Mutations in a minibinder designed against a PaaI family thioesterase

The target was a PaaI family thioesterase from a Chloroflexota bacterium.

Target sequence: MGSRIVEVGPGTLVLAANMTLEDHSFPTGRGPIVHGGAIATLADEALASVAFTLAVEGETTTTSGLQVDYYRPAALGRLVARAVVRHRTRRLAYCHTTVEQDDGKVVAEGRATIAYVRA

Starting binder sequence: GRSGMSKFARRRERLLAQVLVELYKQKFEKAKDEEDKEKLFKELEKLLKRQFKGYSDEEVKELIERVKQ

The two are predicted to dock like this:
Amino acid sequence: MGSRIVEVGPGTLVLAANMTLEDHSFPTGRGPIVHGGAIATLADEALASVAFTLAVEGETTTTSGLQVDYYRPAALGRLVARAVVRHRTRRLAYCHTTVEQDDGKVVAEGRATIAYVRA
Amino acid sequence: GRSGMSKFARRRERLLAQVLVELYKQKFEKAKDEEDKEKLFKELEKLLKRQFKGYSDEEVKELIERVKQ
């Protein structure tokens, strides 16, 4: 997944990826859509990365749990994940993201429990 | 050791390194003088080498150069 950081700050991250016919599509009777696995990968990347923005020296992140809810089929092209840390404890971050198309429609949402571990 | 790293693990490592680089760009822009900038570069180099052992010295240098841009 060729994801690119669009915006980042403490506890916030915007990540974009270009979903292509060749690598990320699923055929349907109405034409190709973005495969659910590619959407989940983008969401996971955004959730783990947003937690990492709050990591202290020597920490990295590992996903303890991930849930993705798919709202509607996503068109090929650019998808944007907008992630936030909703709550952080000493060892965990509780993170949420939306995944949206260029037209602003939200196609999925994700949430994760991210553990901070020594790198 | 790096021959055992999966493509997924490598992608995640690269993304996290990019997050670190972007955060340090913001710190670099706010640095008041050359002494503070040098401290930030040394700190970033230490973090990249310590946390991202899949990166060569050349790759770490490239990431640090991106902060300067």

All structures and effects on binding described here came from computation, not from experiment.

The first mutant combined Leu16→Trp and Val19→Tyr in the binder's first helix with Arg50→Lys in its second, and was a far poorer predicted binder than the starting design. Originally, Leu16 and Val19 lay against target Phe52, Val19 also touched target Ile5, and Arg50 formed a salt bridge with target Glu57. The mutant could not be placed reliably on the target, so its contacts offered no explanation. The starting design remained the incumbent.

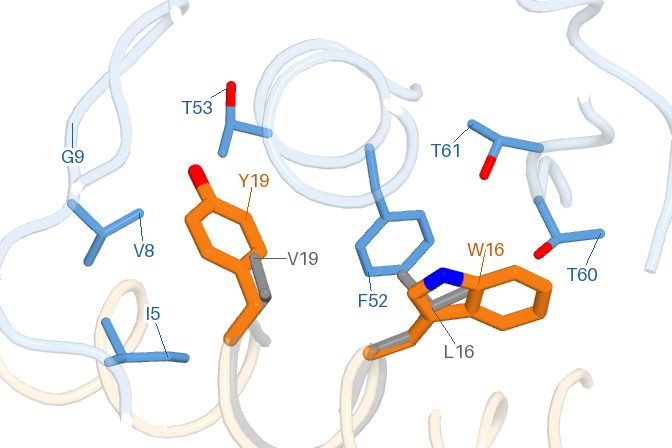
Leu16→Trp and Val19→Tyr near target Ile5, Phe52 and Thr53, with the mutant overlaid on the earlier pose (old side chains gray, new ones orange, target residues blue). Here and below, any dashes link polar atoms that lie close in one sampled model; the text follows the consensus of the predictions, so the two can differ.

Leu47→Phe, in the second helix, came out ahead in the prediction and became the incumbent. Leucine had met only target Glu57, whereas the ring also reached target Phe52 and Val56, probably covering more nonpolar surface. Binder Val19, Lys46 and Gln51 gained contacts with target Thr53, Glu57 and Phe52, respectively.

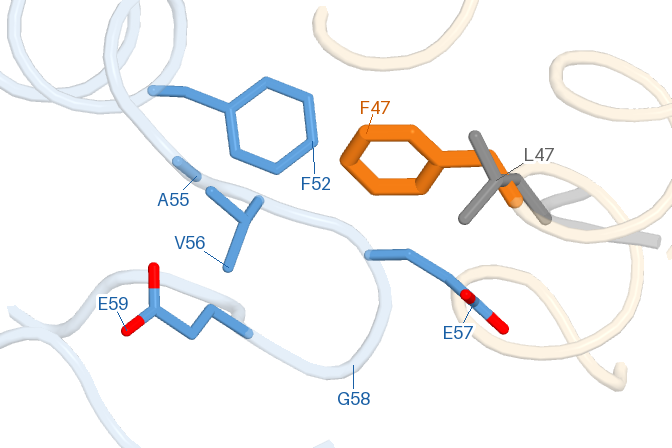
Leu47→Phe beside target Phe52, Val56 and Glu57.

Phe47→Asn ranked worse and was discarded. Asparagine stayed against target Glu57 and hydrogen-bonded to the backbone of Gly58, but gave up Phe52 and Val56. Binder Gln51 also lost a hydrogen bond to target Thr60. A small polar group appeared to be a poor exchange for the ring's nonpolar contact.

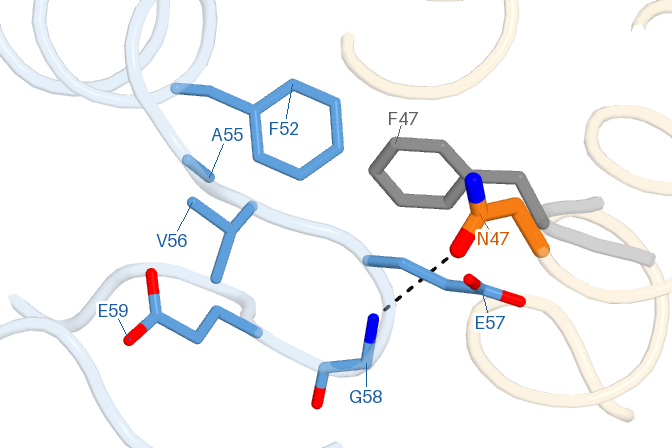
Phe47→Asn among target Phe52, Val56, Glu57 and Gly58.

A mutant carrying Leu20→Val in the first helix and Lys46→Arg and Phe47→Tyr in the second fell behind the incumbent in the prediction. Val20 still touched target Phe52, and Arg46 kept the salt bridge to target Glu57. Tyr47, however, only grazed those residues and left Val56. That loosening was a plausible cause, although the mutations were not separated.

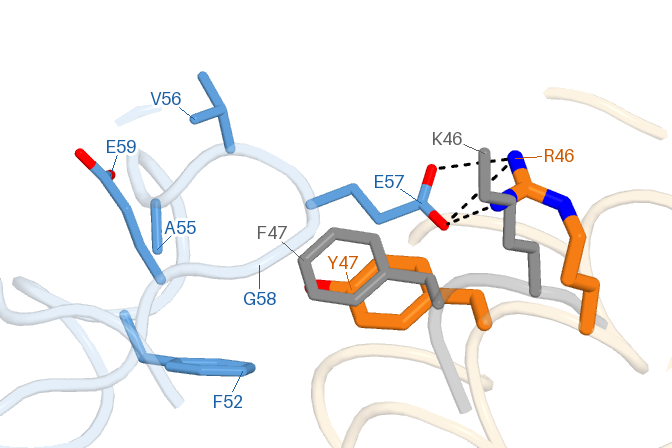
Phe47→Tyr and Lys46→Arg near target Phe52, Val56 and Glu57.

Leu16→Trp, Leu20→Trp and Gln51→Thr together were inferior by the score and were not kept. Both tryptophans spread further over the target than the leucines had, Trp16 adding Ala48, Thr61 and a hydrogen bond to Ser49, and Trp20 adding Thr53 and Ala55. In the second helix, Thr51 exchanged glutamine's hydrogen bond to target Thr60 for one to the Gly58 backbone. Binder Val19 lost target Phe52, hinting that the large rings disturbed neighboring packing.

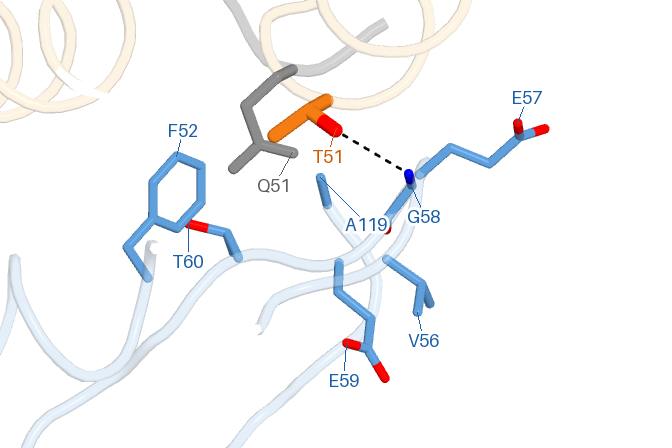
Gln51→Thr near target Phe52, Gly58 and Thr60.

The combination of Leu16→Arg, Lys46→Ile and Arg50→Trp also gave a poorer predicted binder, leaving the incumbent in place. Arg16 left target Ser49 but hydrogen-bonded to Thr60 and Thr61. Ile46 still touched target Glu57, and Trp50 merely brushed target Ala119, so both salt bridges to Glu57 disappeared. Leaving that carboxylate without a positive partner may have outweighed the new hydrogen bonds.

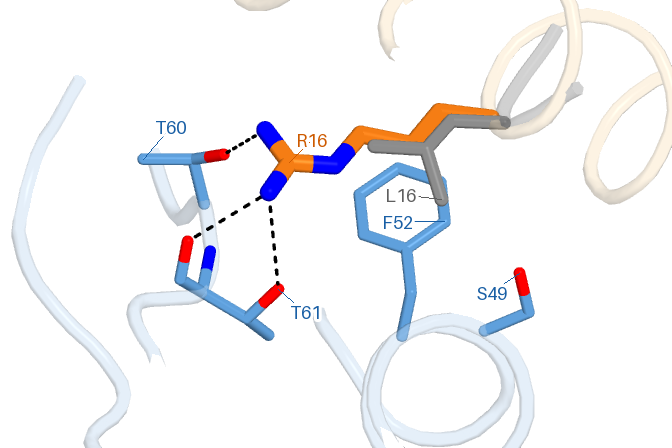
Leu16→Arg beside target Ser49, Phe52, Thr60 and Thr61.

Leu16→Phe alone ranked about level with the incumbent and was not adopted. The ring preserved leucine's contacts with target Ser49 and Phe52 and added Ala48. The site seemed to have room for a larger nonpolar residue without rewarding it.

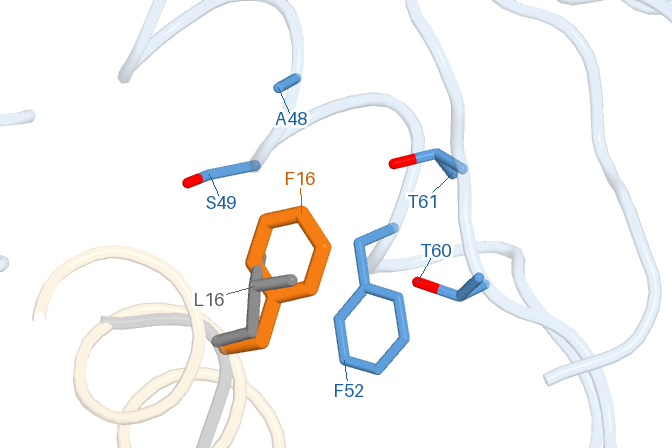
Leu16→Phe against target Ala48, Ser49 and Phe52.

Glu22→Tyr and Gln26→Ser in the first helix, with Phe52→Trp in a binder loop, came out far behind in the prediction and were dropped. Tyr22 kept glutamate's contact with target Val8 and added Ile5, while Trp52 remained against the target's own Phe52. Ser26, presumably too short, lost glutamine's hydrogen bond to the target Val8 backbone. This was the clearest structural loss, but the added bulk at the other positions could also have mattered.

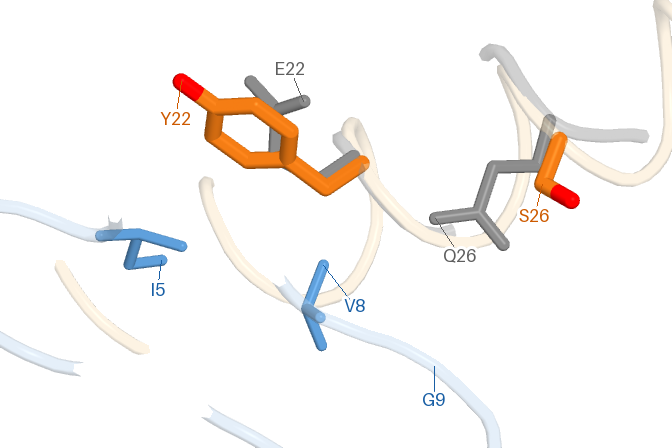
Glu22→Tyr and Gln26→Ser near target Ile5, Val8 and Gly9.

Lys46→Arg on its own left the ranking essentially unchanged, and the incumbent stood. Arginine retained the salt bridge to target Glu57, though not lysine's packing against it. Either positive side chain appeared adequate.

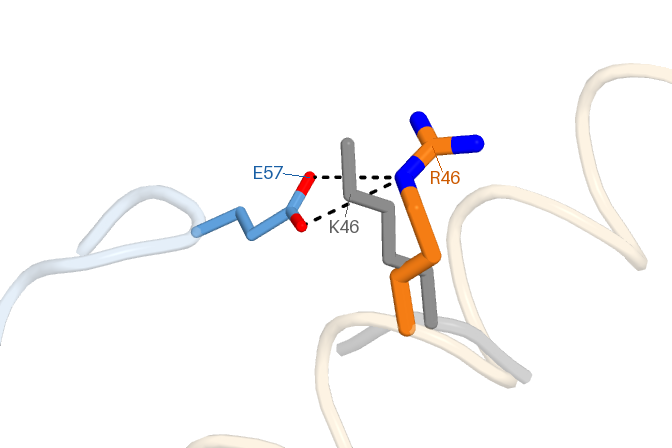
Lys46→Arg beside target Glu57.

Phe52→Leu in the binder loop was superior by the score and was carried forward. The old ring had rested on target Phe52, whereas leucine made no lasting contact, so local packing did not explain the gain. Elsewhere, binder Arg12 gained a hydrogen bond to the target Thr61 backbone, and binder Gln18 and Phe47 reached target Ile5 and Ala55, respectively. Binder Leu16 lost target Ser49, and Lys46 lost its salt bridge. The smaller residue may have let the helices settle differently.

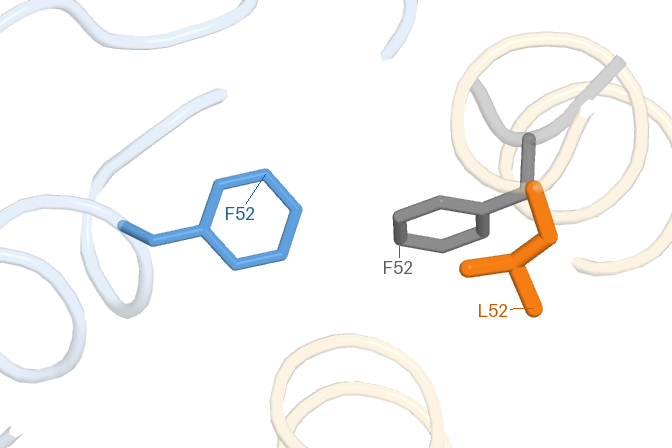
Binder Phe52→Leu opposite target Phe52.

Leu15→Lys, in the first helix, ranked far worse and was rejected. Leucine had lain against target Ile5 and Glu45. Lysine hydrogen-bonded to target Ser3 instead and formed no salt bridge with Glu45. Binder Gln18 and Val19 also lost target Ile5, suggesting that a charge here disrupted a shared nonpolar patch.

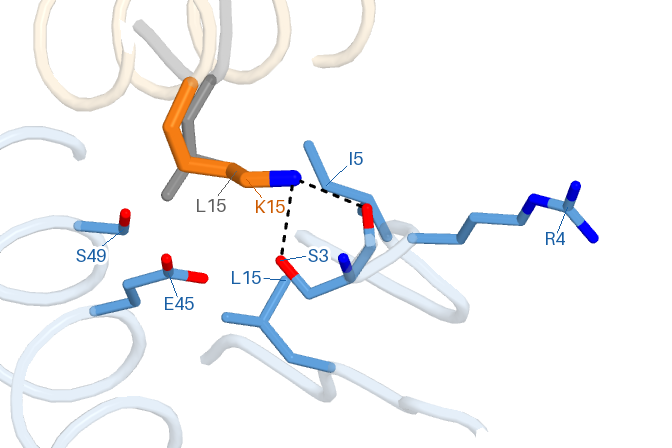
Leu15→Lys near target Ser3, Ile5 and Glu45.

Val19→Ile, Lys46→Arg and Gln51→Ser together produced a better predicted binder, which replaced the incumbent. Ile19 kept target Ile5 and Thr53 and traded Phe52 for Ser49. Arg46 restored the salt bridge to target Glu57. Ser51 gave up target Thr60 but kept Phe52 and the hydrogen bond to the Glu59 backbone, adding another to the Gly58 backbone. A short hydroxyl side chain may suit a close approach to that backbone. No mutation could be credited individually, and Lys46→Arg had been neutral in an earlier background.

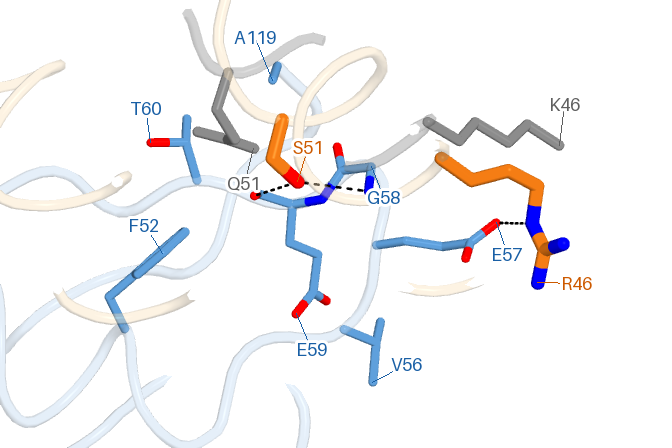
Gln51→Ser and Lys46→Arg near target Glu57, Gly58, Glu59 and Thr60.

Phe47→Tyr, this time alone, was inferior by the score and was not retained. Tyrosine stayed against target Val56 and Glu57, but a backbone hydrogen bond to Ala55 replaced the packing on that residue. Binder Ser51 also lost target Phe52. As with asparagine, the site seemed to prefer a wholly nonpolar ring to a new hydrogen bond.

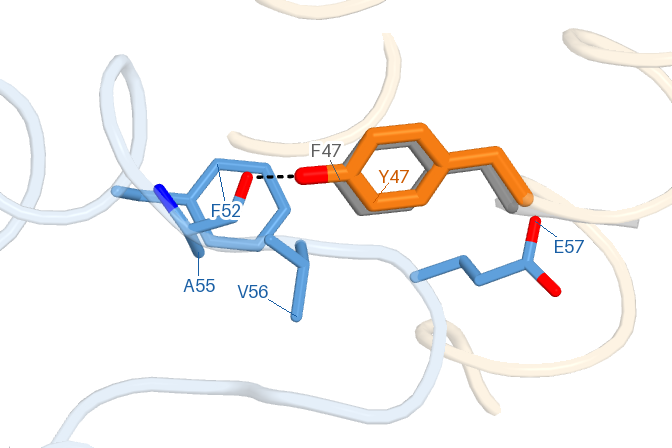
Phe47→Tyr beside target Ala55, Val56 and Glu57.

Leu16→Trp, Leu20→Lys and Arg50→Ala together roughly tied with the incumbent, which was kept. Trp16 added target Ala48 and a hydrogen bond to Ser49. Lys20 left target Phe52 and only skimmed Thr53 and Ala55, while Ala50 lost the salt bridge to target Glu57. Gains and losses may have cancelled, or binder Arg46 may have sufficed for Glu57. Trp16 was evidently tolerable in this setting, despite its presence in poorer mutants.

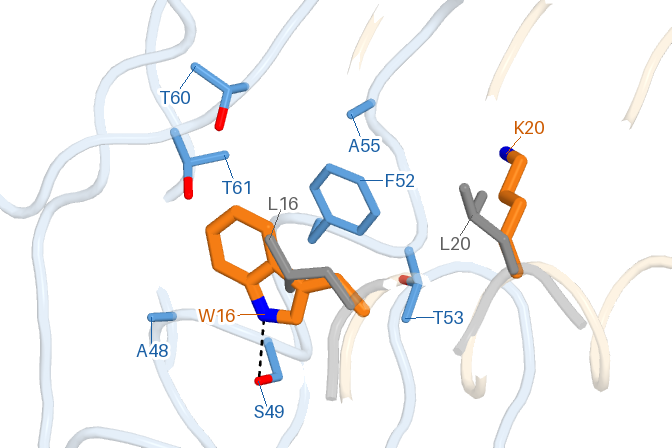
Leu16→Trp and Leu20→Lys near target Ala48, Ser49, Phe52, Thr53 and Ala55.

Lys39→Ala, in the second helix, made no real difference to predicted binding and was not taken up. Neither side chain was in steady contact with the target, consistent with a position outside the interface.

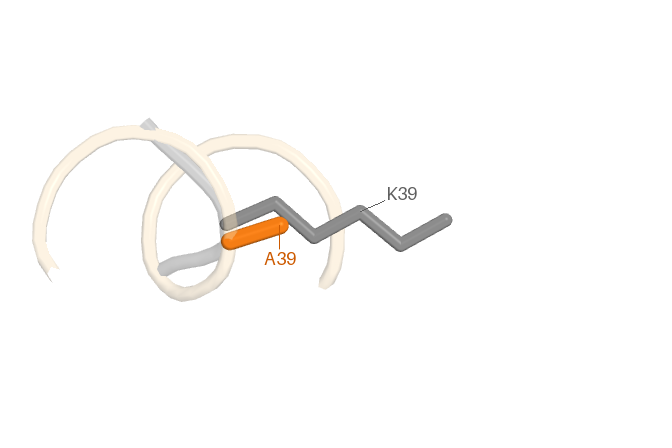
Lys39→Ala, with no target residue close enough to be drawn.

Ile19→Leu ranked worse than the incumbent and was discarded. Leucine kept target Ile5 and Ser49 but exchanged Thr53 for Phe52. Binder Leu15 lost contact with target Leu15, Ser51 lost target Phe52, and Arg50 lost its salt bridge. Because the two isomers are similar in size and hydrophobicity, the position of the branch probably mattered.

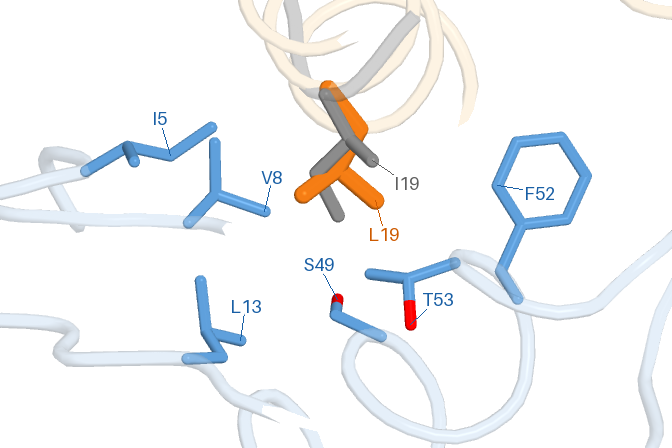
Ile19→Leu among target Ile5, Ser49, Phe52 and Thr53.

The best design overall carried Val19→Ile, Lys46→Arg, Leu47→Phe, Gln51→Ser and Phe52→Leu. It was a far better predicted binder than the starting design, and its interface was modelled with confidence.

Final binder sequence: GRSGMSKFARRRERLLAQILVELYKQKFEKAKDEEDKEKLFKELERFLKRSLKGYSDEEVKELIERVKQ

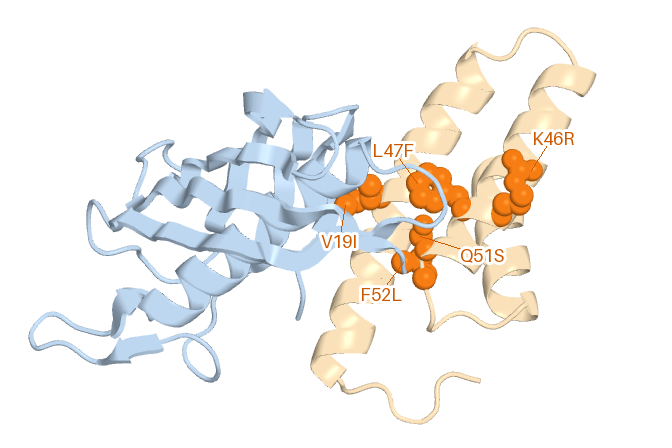
The final complex, with the target pale blue, the binder pale orange and the side chains that differ from the start as orange spheres.

Along the binder's first helix, the predictions favored nonpolar side chains. Leu15 covered target Ile5 and Leu15, and position 19 did better with isoleucine than leucine against target Ile5, Ser49 and Thr53. Leu16 and Leu20 met target Phe52, with phenylalanine an equal option at 16, and Leu23 lay on target Val8, Gly9 and Thr53. On either side, binder Arg12 hydrogen-bonded to target Thr60 and Thr61, and Gln26 to the target Val8 backbone, although neither was tested alone.

In the second helix, the predictions favored Phe47 against target Ala55, Val56 and Glu57, and a positive residue at 46 or 50 to pair with Glu57. Ser51, bonded to the target backbone at Gly58 and Glu59, belonged to an improving combination, and leucine was preferred to phenylalanine at binder loop position 52. The predictions argued against lysine at 15, polar groups at 47 and combinations that removed both positive partners of Glu57 or shortened Gln26 while enlarging positions 22 and 52. Extra bulk or hydrogen bonds did not by themselves ensure better predicted binding.